The target is a MYND-type domain-containing protein from Sordariales: MPPPDFTSPTVFQTFNTIPSTTTPTPPSETYYLLAEIKENLSLTRPTLICSDLSSTSFALTWSDLHASPHASDVDFKGLGLKKGNCILLPNAKRTDSSDEVKQGKVVIPGAKDEWEAQSGLRVIPGKLAKVVEVGQDWEFVIEEGEGKCGNCGKEGGEEDLAKCTGCRGVGYCSKECQVEAWTEGGHKSACKIIKSFKEIWP

The starting binder is a nanobody, numbered sequentially along its chain: QVQLVESGGGLVQPGGSLRLSCVASGFTFSLSEMNWFRQAPGKEREFVAGVSRGGKSTYYADSVKGRFTVSRDDAKNTVYLQMNSLKPEDTGVYYCKREGKRPELELWGQGTQVTVSS

A model of the two together, with the target as the first chain:
């Protein structure tokens, strides 16, 4: 399935537009918070600083029903939660501002080993600008990746063009073209994003 | 935003030169085939020059062969049109186009004016 419309502010929201934890739940249609990880500030508590589509910075933290989570409880490396990658959170809510906390935060609900399943948190490898670029022009990316070599543009059918084993969205007429696109043509970053989108919206 | 922005147009004497640029944003430029078109007042848009994905092939209208050179720089998301030996007949608005397999995937810039006047 194609990804949702990356240009829709009702589908792809920002920290300031998502509902708070205390407001009524919006209609059942899924929305997303998409943001780039800028810093990992996890000393004792797991905390990431993220920047959204409006360049608003916010804190992403984790909760646990039984105990306050420690930073070591989150597998940042294994999940790809690092500076320069993006998070995608369906139906995210923010905490309200208060006298003690001037800016709210986003809290991943759940318990250790259940956070991704309960929150729907996904990680997209790549910077926000590149993720949006691929998403907002998805039909062009997919359709122009078929029937022509992704590096040199030589036309060919399925028998003449070998699809990238990673994303399967772009075909190549030779191994040399595939290597050149990967190293010089920018497919390395786009490939991971295309693969992620196909896994998130199969 | 998915867009193309042309620049480099202007007024020039016959025999002169101009270099047009078209900067792309918001899409995967390396997958694109990029073309230049032009439109003189009262006439239809006509193909001028084009460059394939990866820059392996270039194409020219007969009226500009030998005088114009199209190229691309994928690191800068930019396609260029070097126009030499300009003639009054080259006057018009020059448009950059991203080709697509369907009309809905085609993208046009806003155009840049080139005027060749003695």
């Amino acid at each position: 399935m194609p990804p949702p419309d990356f240009t829709s502010p009702t589908v792809f929201q920002t920290f300031n537009t998502i509902p708070s934890t205390t407001t009524p739940t919006p209609p059942s249609e899924t929305y997303y918070l998409l943001a780039e990880i800028k810093e990992n500030l996890s000393l004792t508590r797991p905390t990431l600083i993220c920047s959204d589509l409006s360049s608003t910075s916010f804190a992403l933290t984790w909760s646990d029903l039984h105990a306050s989570p420690h930073a070591s409880d989150v597998d940042f490396k294994g999940l790809g939660l690092k500076k320069g990658n993006c998070i995608l959170l369906p139906n995210a809510k923010r905490t309200d501002s208060s006298d003690e906390v001037k800016q709210g935060k986003v809290v991943i609900p759940g318990a250790k080993d259940e956070w991704e399943a309960q929150s729907g948190l996904r990680v997209i490898p790549g910077k926000l600008a590149k993720v949006v670029e691929v998403g907002q022009d998805w039909e062009f990316v997919i359709e122009e990746g078929e029937g022509k070599c992704g590096n040199c543009g030589k036309e060919g059918g399925e028998e003449d063009l070998a699809k990238c084993t990673g994303c399967r969205g772009v075909g190549y007429c030779s191994k040399e073209c595939q290597v050149e696109a990967w190293t010089e043509g920018g497919h390395k970053s786009a490939c991971k994003i295309i693969k992620s989108f196909k896994e998130i919206w199969p | 935003q998915v867009q193309l922005v042309e620049s480099g147009g202007g007024l020039v004497q016959p025999g002169g030169s101009l270099r047009l640029s078209c900067v792309a944003s918001g899409f995967t430029f390396s997958l694109s085939e990029m073309n230049w078109f032009r439109q003189a007042p009262g006439k239809e848009r006509e193909f001028v020059a084009g460059v394939s994905r990866g820059g392996k092939s270039t194409y020219y209208a007969d009226s500009v062969k030998g005088r114009f050179t199209v190229s691309r720089d994928d690191a800068k998301n930019t396609v260029y049109l070097q126009m030499n030996s300009l003639k009054p007949e080259d006057t018009g608005v020059y448009y950059c186009k991203r080709e697509g397999k369907r009309p809905e995937l085609e993208l046009w810039g806003q155009g840049t004016q080139v005027t060749v006047s003695s």

All structures and binding effects here are predicted by computation, and none has been measured.

Round 1 makes F27->M in the binder's CDR1, where phenylalanine rests against target D137. So, the variant versus the starting design: it is predicted to bind tighter, and becomes the template for further substitutions. M27 only grazes target E133 and D137, but binder T28 gains a backbone hydrogen bond to D137 and contact with target V141. The flexible methionine may let its neighbor settle closer.

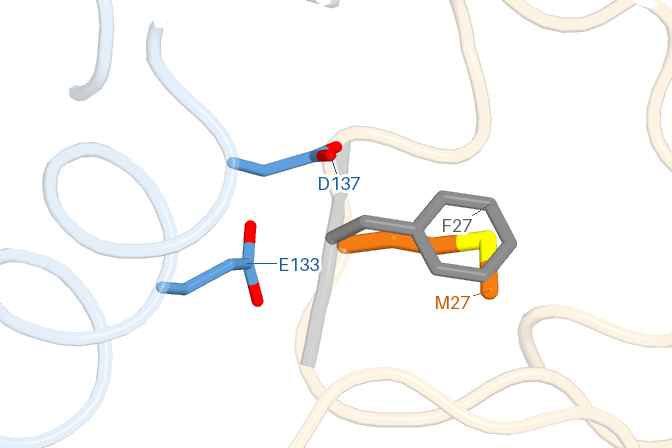
F27->M beside target E133 and D137, with the old side chain gray, the new one orange and target residues blue. The close-ups each come from a single predicted structure, whose polar contacts are dashed; the text counts only contacts that most of the models share.

Round 2 combines M27->F, G54->S and E106->D. M27 skims target E133 and D137, G54 in CDR2 bonds backbone to backbone with target N151, and E106 in CDR3 has no lasting contact. The predicted effect on affinity is strongly detrimental, so the template stands. No reliable bound structure emerges. Undoing round 1 probably contributes, but the three effects cannot be separated.

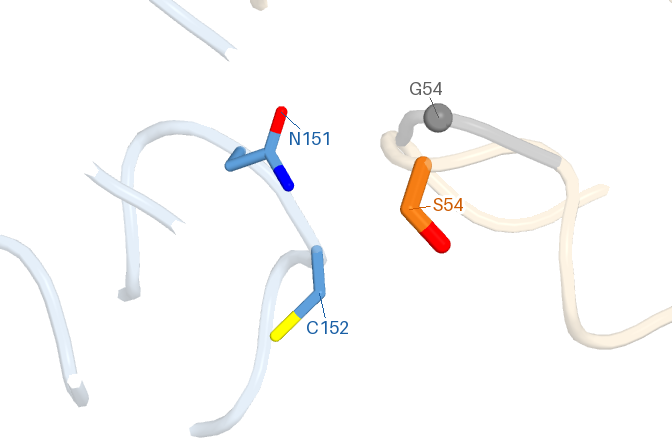
G54->S, overlaid on the template's pose, near target N151 and C152.

Round 3 repeats M27->F and E106->D, now with L31->Y in CDR1, where leucine lies against target V141 and G150. These substitutions are predicted to weaken binding greatly and are dropped. The binder's placement is uncertain. Tyrosine may crowd the leucine's site, though the two repeated substitutions could equally be responsible.

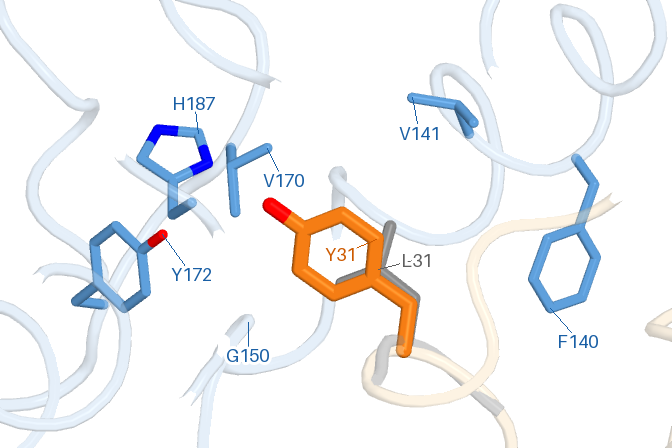
L31->Y, overlaid on the template's pose, near target V141, G150 and V170.

Round 4 tries T28->V and S32->Q in CDR1 with R98->H in CDR3. T28 contacts target D137 and V141, S32 brushes target F140, and R98 forms a salt bridge with D137 while leaning on F140. Looking at this trio, the computed verdict is very unfavorable, and it is discarded. There is no dependable model of the complex, but a shorter, mostly neutral histidine would likely lose the salt bridge.

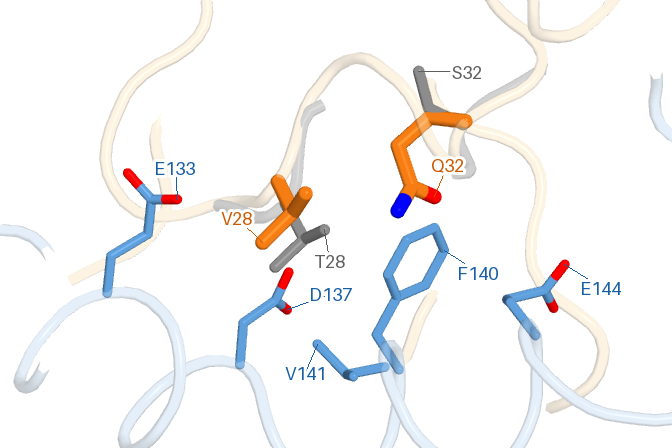
T28->V and S32->Q, overlaid on the template's pose, near target D137, F140 and V141.

Round 5 makes G100->A in CDR3, where glycine just reaches target E144. Variant and template are predicted to bind about equally, so glycine stays. The new methyl group meets target F140, and binder R102 settles against target E143, yet these added contacts bring no evident gain.

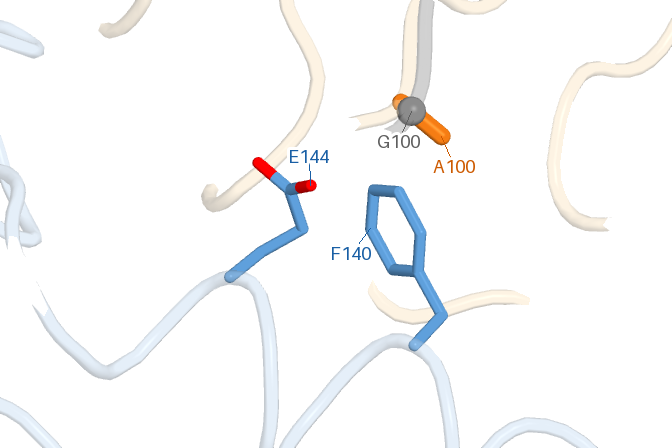
G100->A beside target F140 and E144.

Round 6 tests G54->N at the glycine bonded to target N151. The expected effect on affinity is detrimental, and the template is kept. Asparagine preserves the backbone bond and rests against N151, but binder R53 and K56 lose contact with target C152, and R53 nears the like-charged target K148. Binder G26 also loses its bond to target Q136. These shifts may outweigh the local gain.

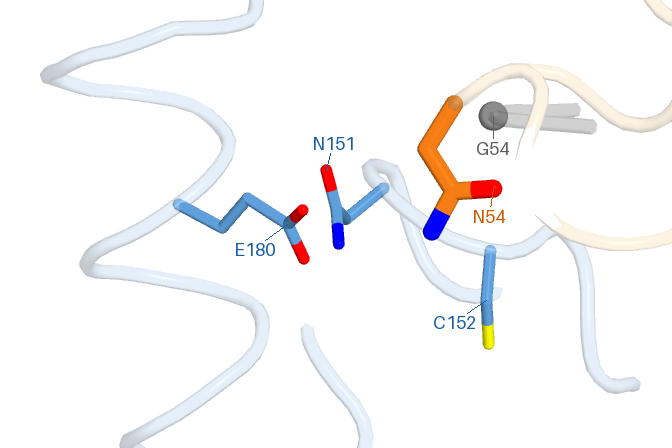
G54->N beside target N151, C152 and E180.

Round 7 combines G54->N with E33->D in CDR1 and K101->H in CDR3. E33 has no stable partner, while K101 lies along target E143 and E144 and hydrogen-bonds to both and to target E146. The set is predicted to strengthen binding, and all three enter the template. D33 forms a salt bridge with target K148, despite sitting near the acidic E144. H101 bonds to E144 and fits against target E143, G147 and K148, while N54 bonds to the backbone of target N151. Since G54->N alone is unfavorable, one or both companions probably offset its cost or change its fit.

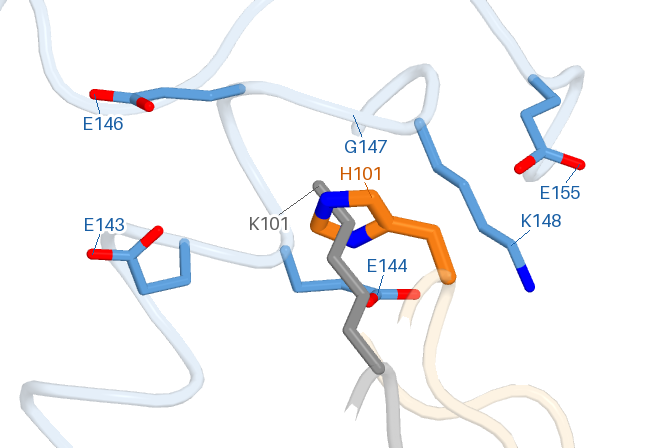
K101->H among target E143, E144, G147 and K148.

Round 8 makes R102->K in CDR3, where arginine lies against target E143 and pairs with its charge. Looking at this substitution, the predicted verdict is roughly neutral, and arginine remains. Lysine loses the packing but keeps the salt bridge, suggesting that charge matters more than shape here.

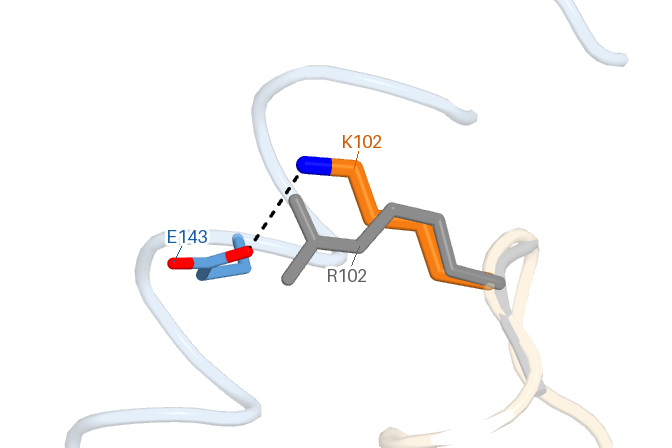
R102->K beside target E143.

Round 9 applies D33->R, R98->L and R102->D to residues that form salt bridges with target K148, D137 and E143, respectively. Against the template, this variant is predicted to bind far more weakly and is set aside. It has no trustworthy pose. Two charges are reversed and one is removed, so lost attraction and new repulsion are plausible causes.

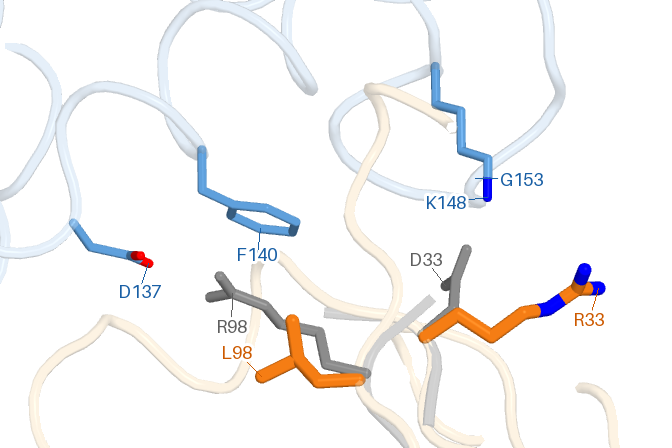
D33->R and R98->L, overlaid on the template's pose, near target D137, F140 and K148.

Round 10 brings S32->V, K56->H and L105->R. S32 lightly touches target F140, K56 in CDR2 now pairs with target E180, and L105 in CDR3 covers target E139, F140 and E143. The modelled effect on affinity is severely detrimental, and nothing carries forward. The binding geometry is unresolved. Histidine may forfeit the salt bridge, and arginine may cover F140 poorly despite the nearby acids.

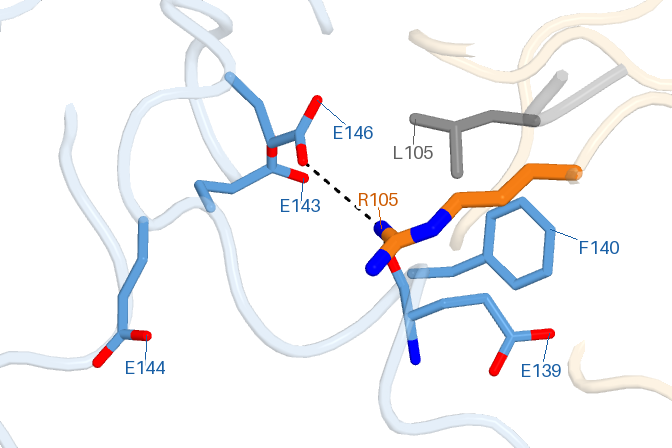
L105->R near target E139, F140 and E143.

Round 11 joins T28->L, K56->R and G100->A. T28 contacts target D137 and V141, K56 pairs with target E180, and G100 skims target E144 and K148. Together they are predicted to strengthen binding, and the variant becomes the template. L28 nestles against target V141 and A190, R56 adds packing to the E180 salt bridge, and A100 meets target F140. Binder H101 trades one bond to E144 for one to target E155, and binder Q1 bonds to target Q136. Broader nonpolar contact may explain the gain. G100->A alone makes little difference in round 5, which points toward the other two without isolating either.

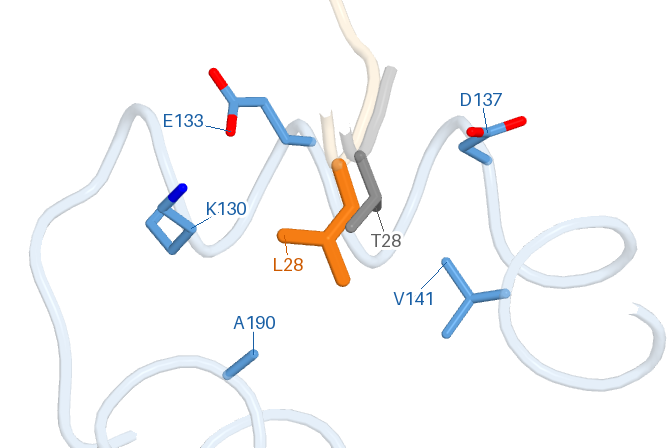
T28->L beside target D137, V141 and A190.

Round 12 makes M27->N, where methionine now rests on target D137. Looking at this substitution, the predicted verdict is unfavorable, so methionine stays. N27 scarcely reaches target E133 and D137. It may be too short and polar to fill the same space.

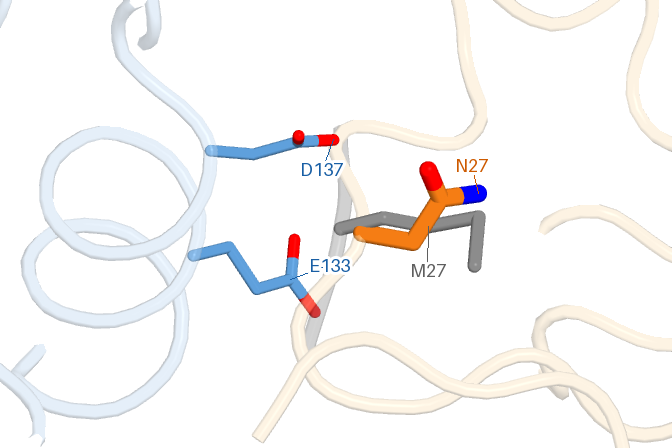
M27->N beside target E133 and D137.

Round 13 alters CDR1 with G26->L, S32->T and D33->S. G26 grazes target E133, Q136 and D137, S32 brushes target F140, and D33 pairs with target K148. So, the variant versus the template: predicted binding is much weaker, and the template holds. L26 presses against Q136, T32 still only brushes F140, and S33 finds no steady partner. Losing the salt bridge, along with binder Q1's bond to Q136, is a likely cause.

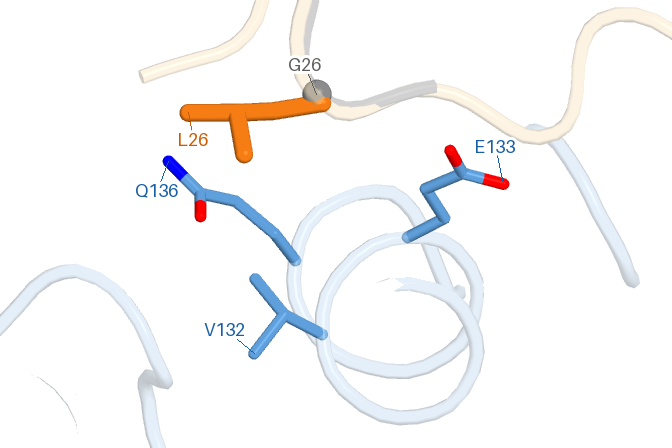
G26->L beside target V132, E133 and Q136.

Round 14 alters CDR3 with R98->L, A100->N and H101->I. R98 pairs with target D137, both R98 and A100 touch target F140, and H101 contacts target E144, G147, K148 and E155. The expected effect on affinity is heavily detrimental, and the set is dropped. No credible pose is available, but leucine and isoleucine cannot make the polar side-chain bonds of the residues they replace, which may explain the loss.

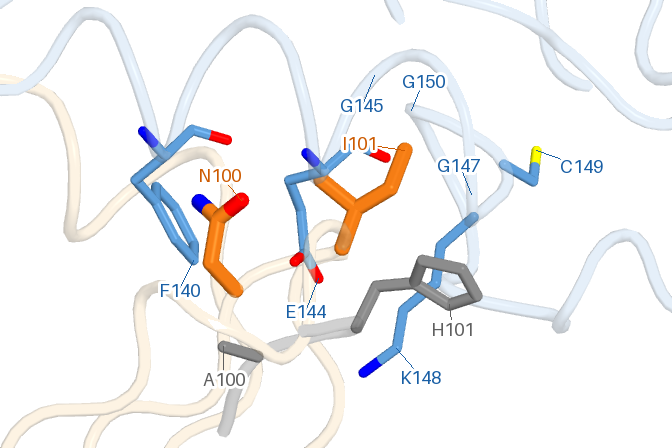
H101->I and A100->N, overlaid on the template's pose, near target F140, E144 and K148.

Round 15 combines S52->G, R56->D and A100->I. S52 in CDR2 just reaches target C152, R56 pairs with target E180, and A100 sits against target F140. These substitutions are predicted to weaken binding sharply and are not kept. The new contacts cannot be assigned reliably. Aspartate could repel E180, isoleucine could crowd F140, and glycine could loosen CDR2.

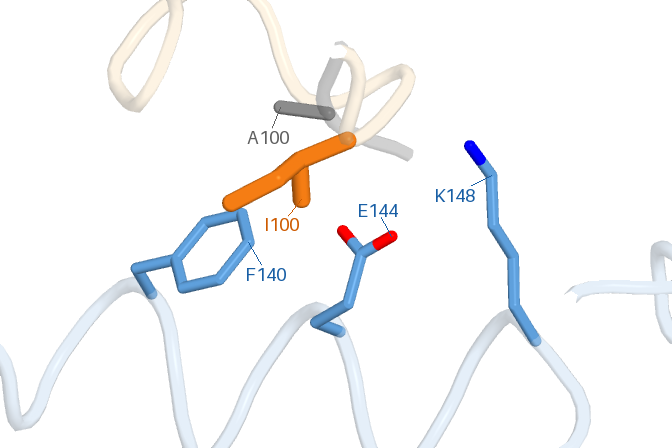
A100->I, overlaid on the template's pose, near target F140, E144 and K148.

Round 16 makes N54->G, where asparagine lies against target N151 and bonds to its backbone. Looking at this reversal, the computed verdict is unfavorable, so asparagine remains. Glycine now holds no steady contact with the target. Round 6 favors glycine in a template where it does bond to N151, so the preference here appears to depend on the surrounding residues.

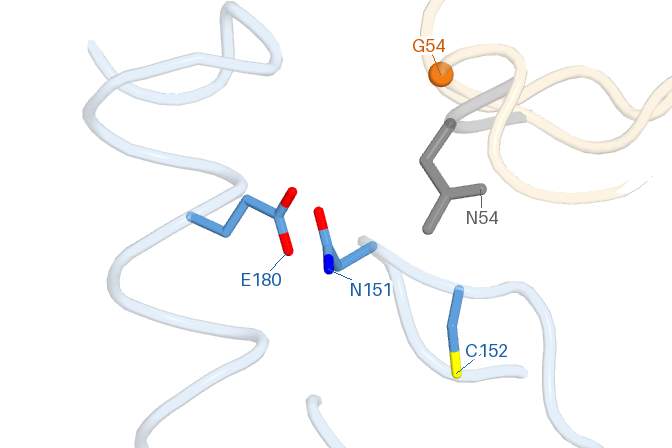
N54->G beside target N151, C152 and E180.

The best design is the round 11 template, predicted to bind far better than the start. It carries F27->M, T28->L, E33->D, G54->N, K56->R, G100->A and K101->H.

Its sequence is: QVQLVESGGGLVQPGGSLRLSCVASGMLFSLSDMNWFRQAPGKEREFVAGVSRNGRSTYYADSVKGRFTVSRDDAKNTVYLQMNSLKPEDTGVYYCKREAHRPELELWGQGTQVTVSS

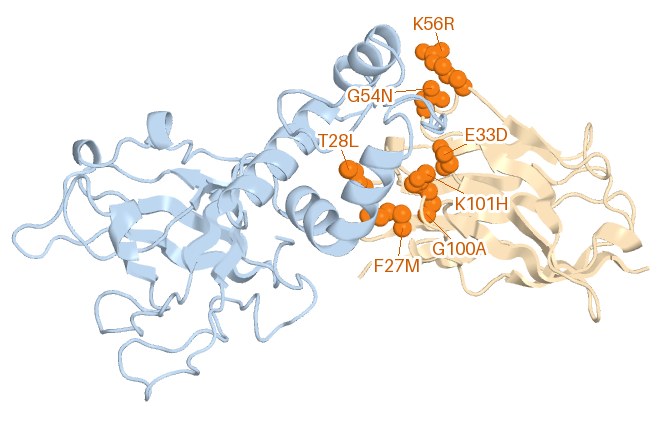
The whole final complex, with the target pale blue, the binder pale orange and side chains that differ from the start as orange spheres.

Against this largely acidic surface, the predictions favor matched charges: binder R98 facing target D137, R56 facing target E180, arginine or lysine at 102 facing target E143, and D33 facing the target's basic K148. They also favor nonpolar cover, with binder L28 and L31 around target V141, A100 and L105 around target F140, and methionine over phenylalanine or asparagine at binder position 27. Binder H101 and N54 supply hydrogen bonds to the target's loop at E155 and N151, although asparagine is preferred only in the later template.

The predictions disfavor combinations that remove or reverse those charges, or that put larger side chains at binder positions 26, 31, 32, 100 or 105. These warnings all come from grouped substitutions, so each is tentative for any single position.